The starting design was a nanobody modelled against a bacterial tRNA-specific adenosine deaminase, with CDR1, CDR2 and part of its framework on the target's N-terminal helix and CDR3 reaching toward a neighboring strand.

Target: MDHKYFLQLAIEQAKKALDLQEVPVGAIIVHNKIIIGSGFNQKEQLKSPTAHAEIIAIKQASENRKDWRLTDCILYSTLEPCPMCAGAILQARIPTIVYGALDKRWGGCGTVVNLLDTNLFNHNVNSIYLKNNECEQLLKNFFKALRQS

Starting nanobody: EVQLVESGGGLVQPGGSLRLSCAASGRTISTNPVGWYRQAPGKGRELVAGIAGSSGYTGYADSVKGRFTISRDNAKNTLYLQMNSLRPEDTAVYYCAFEDGVSGGFGGGQADYWGQGTLVTVSS

Structure prediction before any mutation:
Amino acid sequence: MDHKYFLQLAIEQAKKALDLQEVPVGAIIVHNKIIIGSGFNQKEQLKSPTAHAEIIAIKQASENRKDWRLTDCILYSTLEPCPMCAGAILQARIPTIVYGALDKRWGGCGTVVNLLDTNLFNHNVNSIYLKNNECEQLLKNFFKALRQS
Amino acid sequence: EVQLVESGGGLVQPGGSLRLSCAASGRTISTNPVGWYRQAPGKGRELVAGIAGSSGYTGYADSVKGRFTISRDNAKNTLYLQMNSLRPEDTAVYYCAFEDGVSGGFGGGQADYWGQGTLVTVSS
Repeated sequence: MDHKYFLQLAIEQAKKALDLQEVPVGAIIVHNKIIIGSGFNQKEQLKSPTAHAEIIAIKQASENRKDWRLTDCILYSTLEPCPMCAGAILQARIPTIVYGALDKRWGGCGTVVNLLDTNLFNHNVNSIYLKNNECEQLLKNFFKALRQS
Repeated sequence: EVQLVESGGGLVQPGGSLRLSCAASGRTISTNPVGWYRQAPGKGRELVAGIAGSSGYTGYADSVKGRFTISRDNAKNTLYLQMNSLRPEDTAVYYCAFEDGVSGGFGGGQADYWGQGTLVTVSS
């Protein structure tokens, strides 16, 4: 399995958010090519400012592993993690992330700030931007529809 | 009720071929992620091949790339795995799996649907 395959699975999570009229962001966590956590954006549904796809996926993966450490895992997200999610990635010791779209407003992995390439946190993350047109188009279409309603 | 029934396993010599089938009922598989896993004795399950939902994008484990081909027949609601150039290390129980679309991926802690498995033995 390559990164494009797992990013497509994260896109399927984003579509669940879209079906609930949430910002269409999806995330999965993979260990040894097996998905151990998944999530989609649920801020409005759960009335929670921290209910991001990445946070939900990290929580599920940790519960399934019965361990807060997600070493040897890869996080896939349809959108560049924000600073909150970048911090959660560092805290979970996730060594690699892949994301499909840049976040010009909240990107915490290189676009607005880069929390993942510093030595200040004693954990470095291999951050891979794998540009994906569907990730971008889901977000564009969602915000276009909100402006027209 | 979702049911997945695998068939097509058996004993085959190295270099041989097998075609596995997974007949699904209770839910269509045309838009959801589906795939094949295998488990050798004493090992964990590994994802062998998958179709990533409605996009139809296929992925393969490096150990089988170029030898195995996943496909689905939406009219028959059936998932296939064509296995060519089989090797002794391909010996395992093969399972098909279907993501229900609630919140999990394959093996992601949700109640995904799995078949009972079909044994493939590659031995001379």

Nothing here was tested at the bench; the structures and outcomes are all predictions. Numbering runs sequentially along each chain, without an antibody scheme.

The binder's Pro33, Leu47, Ala52 and Tyr57 covered the helix, and its Tyr60 made a backbone hydrogen bond with the target's Met1. In CDR3, Glu99 formed a salt bridge with the target's Lys16. Each design was built on the best so far, the incumbent, and compared with it.

The first design had aspartate in place of Gly101, leucine in place of Val102 and isoleucine in place of Gly107, all in CDR3. Gly101's backbone had hydrogen-bonded to the target's Lys16, while Val102 grazed its Lys16 and Phe40, and Gly107 its Ile35 and Ile36. Relative to the incumbent, these mutations seemed to strongly disfavor the modelled complex. No reliable pose emerged, so there were no new contacts to interpret.

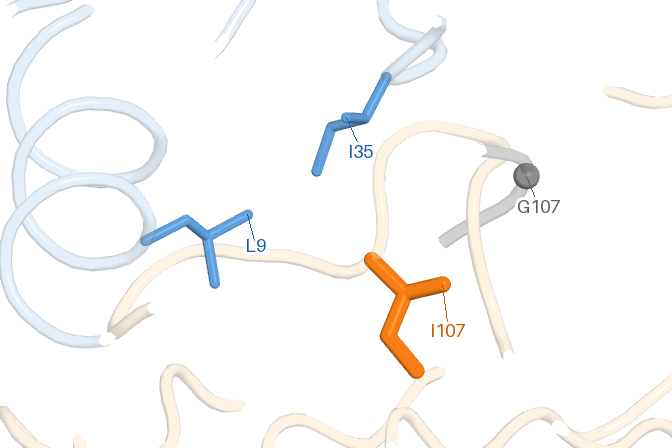
Isoleucine in place of Gly107, overlaid on the earlier pose with target Leu9 and Ile35; the old residue is gray, the new one orange and the target blue. Only one of the repeated predictions is pictured each time, with dashes for its possible hydrogen bonds; some don't hold up in repeat predictions, and the text doesn't count them.

Next came tyrosine in place of Ser55 and glutamine in place of Ser103. Ser55 had hydrogen-bonded to the target's Gln8, and Ser103's backbone to its Ser38. The prediction came back far worse. The binder could not be placed with confidence, perhaps because both sites were short of room.

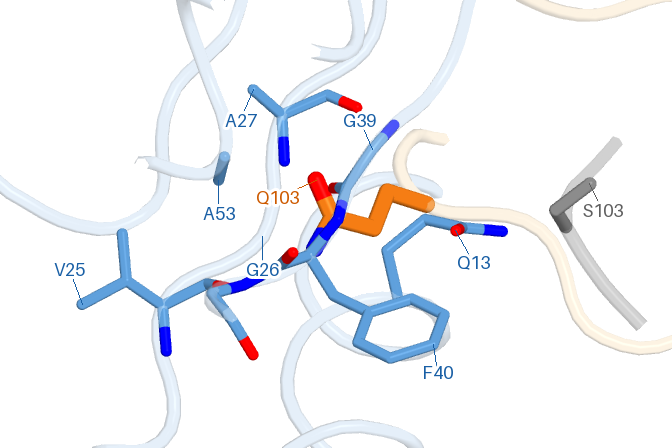
Glutamine in place of Ser103, overlaid on the earlier pose with target Gln13, Gly39 and Phe40.

Tyrosine in place of Gly105 was paired with leucine in place of Gly109. The former glycine had brushed the target's Ile35 and Ser38, the latter its Asn64. With this pair, the binder was predicted to fall far short of the incumbent, and its position became uncertain. Glycine permits backbone turns that other residues resist, which CDR3 may have needed.

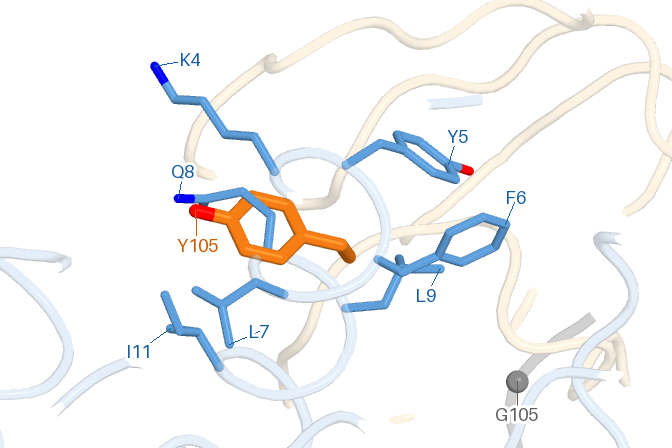
Tyrosine in place of Gly105, overlaid on the earlier pose with target Tyr5, Gln8 and Leu9.

Another design put asparagine in place of both Ser54, which had hydrogen-bonded to the target's Lys15, and Ser103, the backbone partner of its Ser38. Afterward, the binder was expected to bind much more loosely. No dependable pose was found. Asparagine is still polar, but its longer reach may have suited one or both sites poorly.

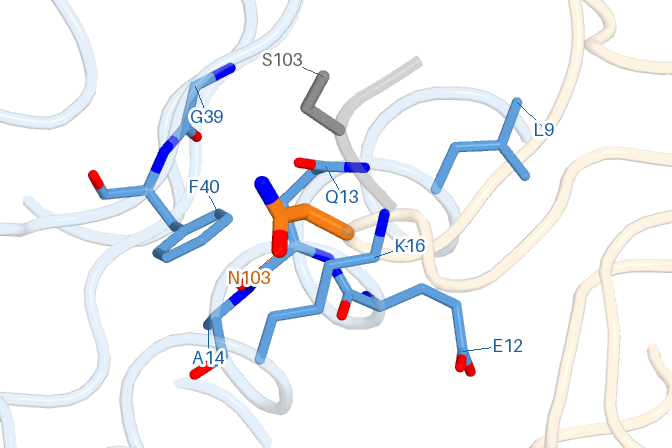
Asparagine in place of Ser103, overlaid on the earlier pose with target Gln13, Lys16 and Phe40.

Then came isoleucine in place of Gly50, tryptophan in place of Val102 and lysine in place of Gly104. The old residues had only skimmed the target, at Met1 and Tyr5, at Lys16 and Phe40, and at Ser38, respectively. Predicted affinity went sharply down, and the model settled on no clear arrangement. Light contact need not mean there is space to fill.

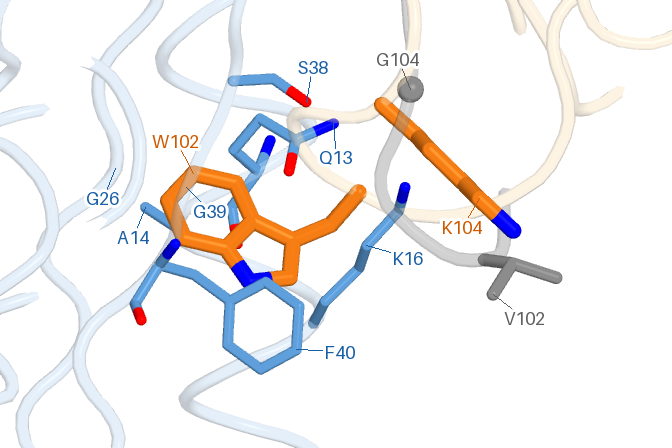
Tryptophan in place of Val102 and lysine in place of Gly104, overlaid on the earlier pose with target Lys16, Ser38 and Phe40.

Glycine in place of Ser54 was combined with alanine in place of Gly101, positions that had hydrogen-bonded to the target's Lys15 and Lys16, respectively. In the model, the binder ended up binding far worse, without a trustworthy pose. Losing the serine hydroxyl was a plausible cause, though the alanine's effect could not be separated.

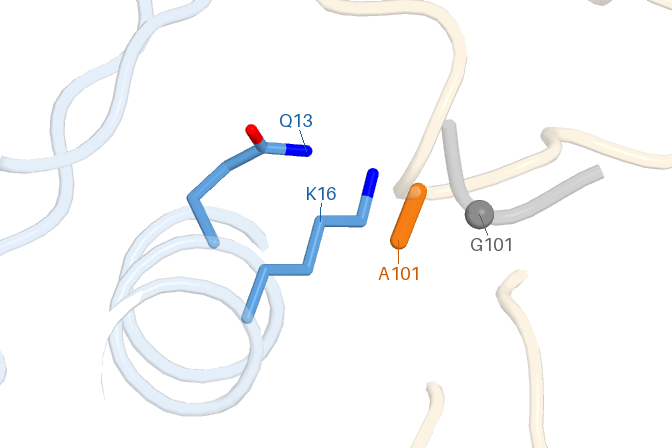
Alanine in place of Gly101, overlaid on the earlier pose with target Gln13 and Lys16.

The same two target lysines were involved with threonine in place of Ser54 and methionine in place of Glu99, the salt-bridge partner of Lys16. Against the incumbent, this pair appeared to work heavily against the predicted complex. The pose was unresolved. Threonine keeps a hydroxyl, but methionine cannot pair with a charge, which may have mattered more.

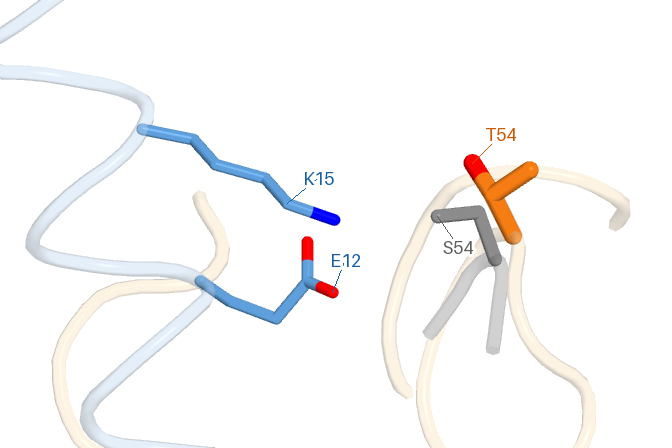
Threonine in place of Ser54, overlaid on the earlier pose with target Glu12 and Lys15.

The next design had threonine in place of Ser55, leucine in place of Gly59 and phenylalanine in place of Gly104. Ser55 had bonded to the target's Gln8, Gly59 had brushed its Met1 and Tyr5, and Gly104 its Ser38. The computed verdict was much worse. No convincing pose remained, and any of the three larger side chains might have crowded the interface.

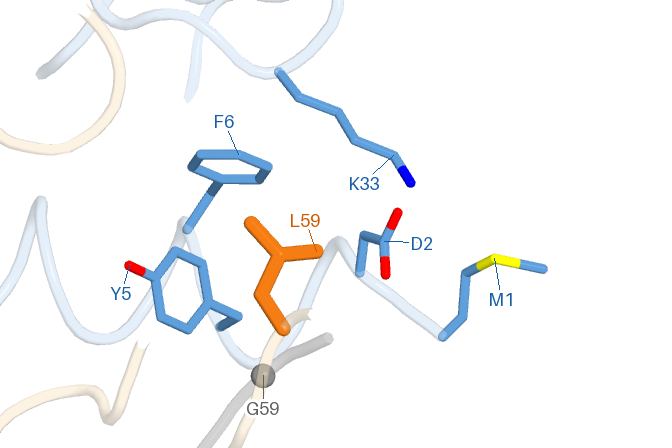
Leucine in place of Gly59, with target Met1, Tyr5 and Phe6.

Serine in place of Gly59 followed, with aspartate in place of Gly101 and asparagine in place of Asp112. Gly59 had grazed the target's Met1 and Tyr5, Gly101 had bonded to its Lys16, and Asp112 had no lasting partner. With these, the binder was predicted to outbind the incumbent, and all three were carried forward.

The pose shifted. Ser59 now rested against the target's Met1 and Tyr5, while Asp101 and Asn112 made no steady contact. The binder's Asp100 gained a salt bridge to Lys16, Glu99 a hydrogen bond to Tyr5, and Ser103 contact with Ile35. Its Leu47 lost Tyr5, and Gly108 lost its bond to Asn64. A small side chain at 59 may have filled a shallow gap, though the credit was shared. Asp101 had also been in the first design, so it was evidently tolerable in different company.

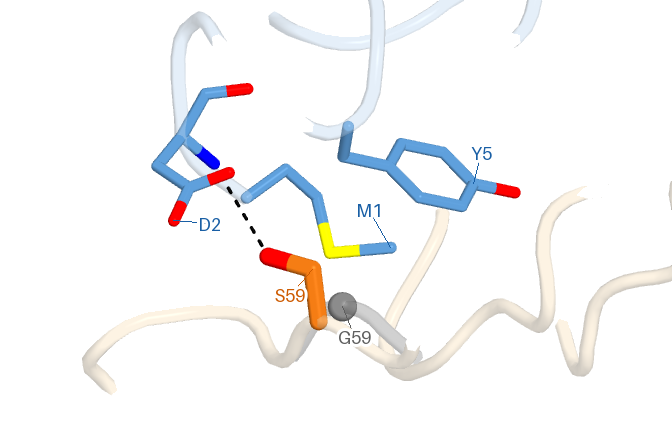
Serine in place of Gly59, with target Met1, Asp2 and Tyr5.

On this incumbent came tyrosine in place of Ser55 and asparagine in place of Ser103. Ser55 still bonded to the target's Gln8, while Ser103 lay against its Ile35 and hydrogen-bonded to Ser38 and Asn64. After these mutations, the modelled binder looked far weaker and had no credible pose. That again suggested limited room at one or both serines.

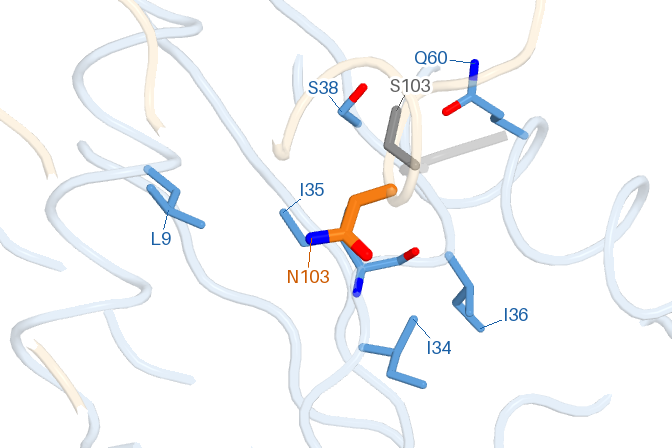
Asparagine in place of Ser103, overlaid on the earlier pose with target Ile35, Ser38 and Gln60.

In CDR2, threonine in place of Gly53 accompanied methionine in place of Tyr57. Gly53 had skimmed the target's Glu12; Tyr57 had hydrogen-bonded to its Asp2 and leaned on Lys4 and Tyr5. Computed affinity dropped steeply, leaving the placement uncertain. Methionine offers neither the hydroxyl nor the flat ring, though threonine could also have strained the loop.

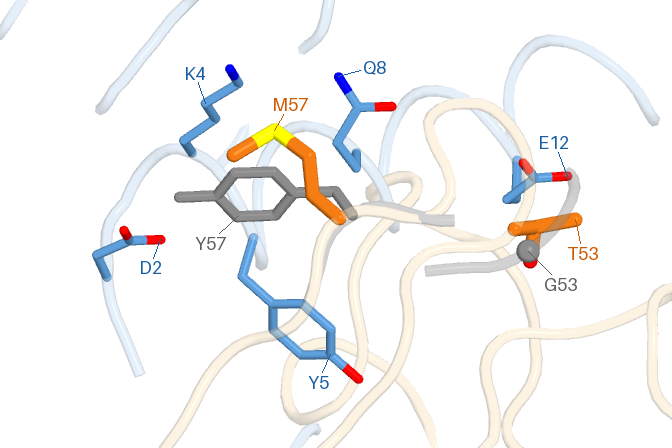
Methionine in place of Tyr57 and threonine in place of Gly53, overlaid on the earlier pose with target Asp2, Lys4, Tyr5 and Glu12.

Lysine in place of both Phe106 and Gln110 changed two CDR3 residues that had no steady hold on the target. The binder ended up binding better in the prediction, and this became the incumbent. Neither lysine found a lasting partner, so the contacts did not explain the gain.

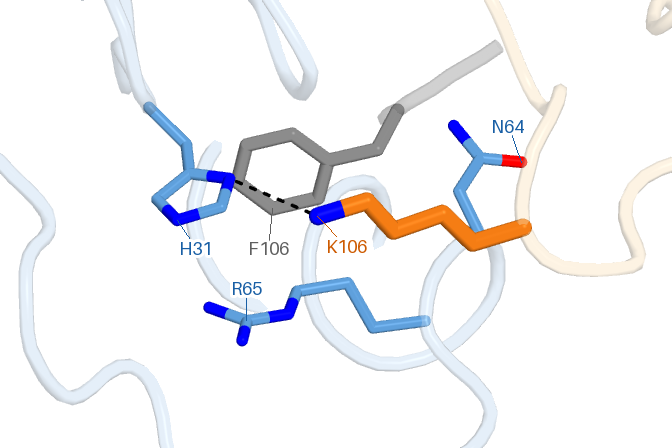
Lysine in place of Phe106, with the old binder overlaid on the new pose and target His31, Asn64 and Arg65.

Valine in place of Pro33 came with methionine in place of Val102. Pro33 had sat against the target's Leu9 and Glu12, and Val102 by now against its Ile36 and Gln60. Relative to the incumbent, the pair seemed to greatly disfavor the computed complex. Val33 kept both contacts and added Tyr5, but Met102 had no steady partner. The binder's Ile51 and Ala52 lost hold of the target's Tyr5, although Tyr57 and Ser59 gained contacts with its Asp2. Losing the compact valine at 102 was a reasonable suspect, since leucine and tryptophan there had also accompanied large losses.

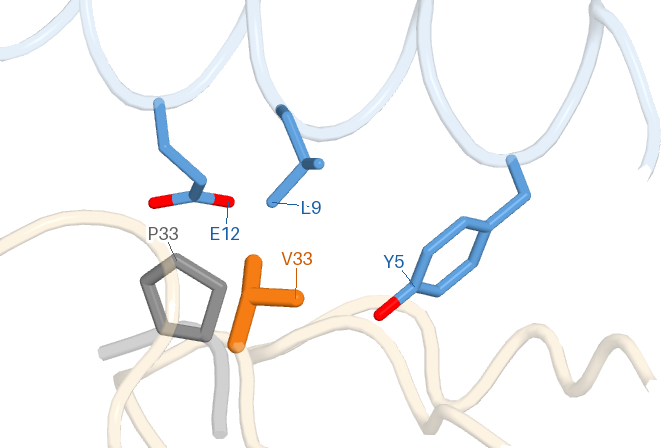
Valine in place of Pro33, with target Tyr5, Leu9 and Glu12.

Isoleucine in place of Pro33 was then paired with glycine in place of Asp100. The proline had touched the target's Leu9 and Glu12, and the aspartate had a salt bridge to its Lys16. The model's call was better, and both mutations were kept.

Ile33 preserved the proline's contacts, while Gly100 made no steady ones. In a shifted pose, the binder's Tyr37 and Leu47 engaged the target's Lys33, and Ser54 bonded to its Glu12. The binder's Arg27 no longer sat near the like-charged Lys16, though Ile51 and Glu99 lost their bonds to Tyr5. The reseating may have repaid the lost salt bridge, but neither mutation was tested alone.

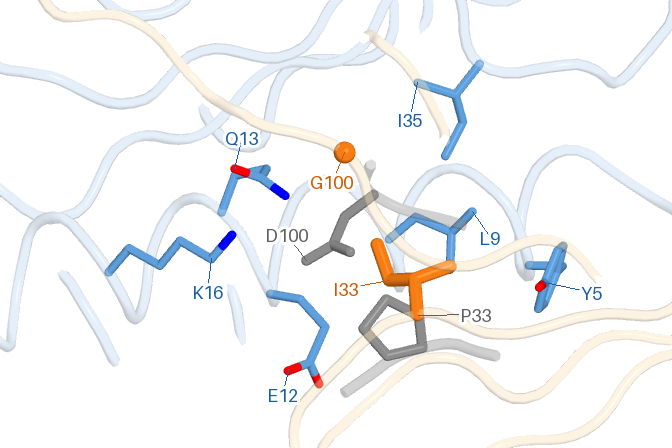
Isoleucine in place of Pro33 and glycine in place of Asp100, with target Leu9, Glu12 and Lys16.

Next were tyrosine in place of Lys106 and aspartate in place of Asn112. Lys106 had grazed the target's Glu63, and Asn112 had come to hydrogen-bond with the backbone of its Ile35. With both changed, the binder was predicted to trail the incumbent badly, with no reliable pose. Aspartate lacks asparagine's amide donor, and tyrosine removed a positive charge near a glutamate; either could have hurt.

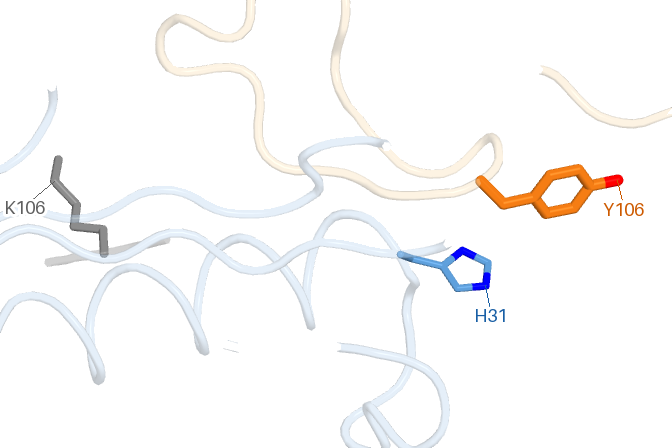
Tyrosine in place of Lys106, overlaid on the earlier pose with target His31.

Another design had asparagine in place of Ser54, leucine in place of Ser103 and tryptophan in place of Gly105. Ser54 had bonded to the target's Glu12 and Lys15, Ser103 had brushed its Gln42 and Ile56, and Gly105's backbone had bonded to its Lys59. Afterward, binding was expected to be far looser, and the pose was doubtful. Disturbing Ser54's hydrogen bonds while adding bulk to CDR3 offered a possible explanation.

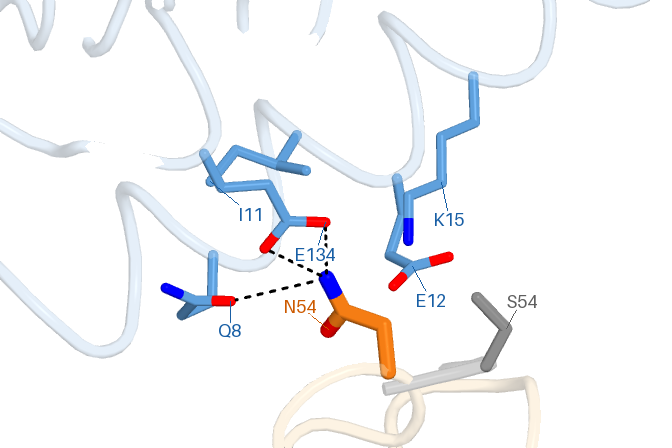
Asparagine in place of Ser54, with target Gln8, Glu12 and Lys15.

Serine in place of Asp101 came with tyrosine in place of Gly104 and valine in place of Ala111. Asp101's backbone had bonded to the target's Gln60, Gly104 had skimmed its Gln42 and Leu46, and Ala111 had rested on its Ile36. Predicted affinity fell a long way. Ser101's backbone switched to the target's Ser38, Tyr104 reached its Leu20 and Phe40, and Val111 added Ile35 and Gln60. The binder's Glu99 also gained Ile35 but lost its bond to Gln13, while Tyr37 lost its bond to Lys33 and Val102 its contact with Phe40. The new packing may have displaced more valuable interactions.

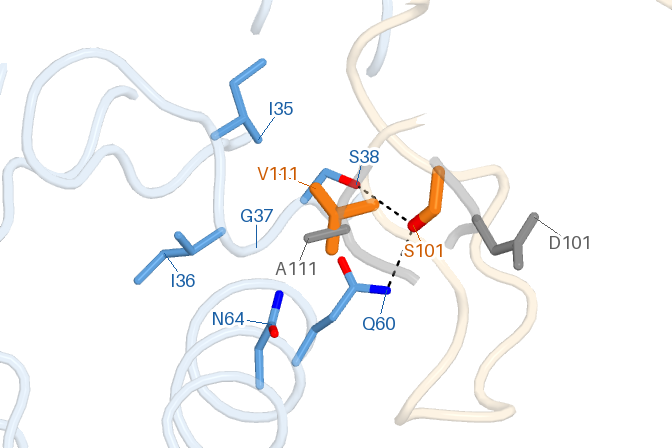
Valine in place of Ala111 and serine in place of Asp101, with target Ile35, Ile36, Ser38 and Gln60.

The best design overall carried Ile33, Ser59, Gly100, Asp101, Lys106, Lys110 and Asn112. It was predicted to bind far better than the start, with a confidently modelled interface.

Final nanobody: EVQLVESGGGLVQPGGSLRLSCAASGRTISTNIVGWYRQAPGKGRELVAGIAGSSGYTSYADSVKGRFTISRDNAKNTLYLQMNSLRPEDTAVYYCAFEGDVSGGKGGGKANYWGQGTLVTVSS

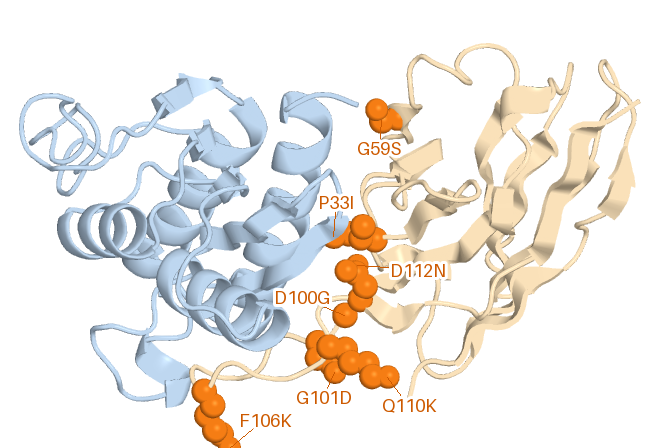
The whole final complex, with the target pale blue, the binder pale orange and side chains that differ from the start as orange spheres.

Along the target's N-terminal helix, the predictions favor close packing: the binder's aliphatic Ile33 on Leu9 and Glu12, aromatic Tyr57 on Lys4, Tyr5 and Gln8, Leu47 on Met1 and Phe6, and small Ala52 and Ser59 beside Tyr5. The helix's charged end suits polar partners, with the binder's Ser54 bonding to Glu12 and Lys15, Ser55's backbone to Glu12, and acidic Glu99 to Gln13 and Lys16.

On the target's strand, they favor the binder's framework aromatics Tyr37 and Trp114 against Ile34, compact Ala111 on Ile36 and Val102 on Ser38 and Phe40, and the amide of Asn112 at Ile35's backbone. CDR3 meets the target's Lys59, Gln60 and Glu63 through the backbone of Asp101, Gly105 and Gly108, which argues for a lean loop.

The predictions discourage replacing the binder's Ser54, Ser55, Val102 or Ser103, or putting bulky side chains on its CDR3 glycines. Since every mutation came in combination, these are recurring patterns rather than isolated effects.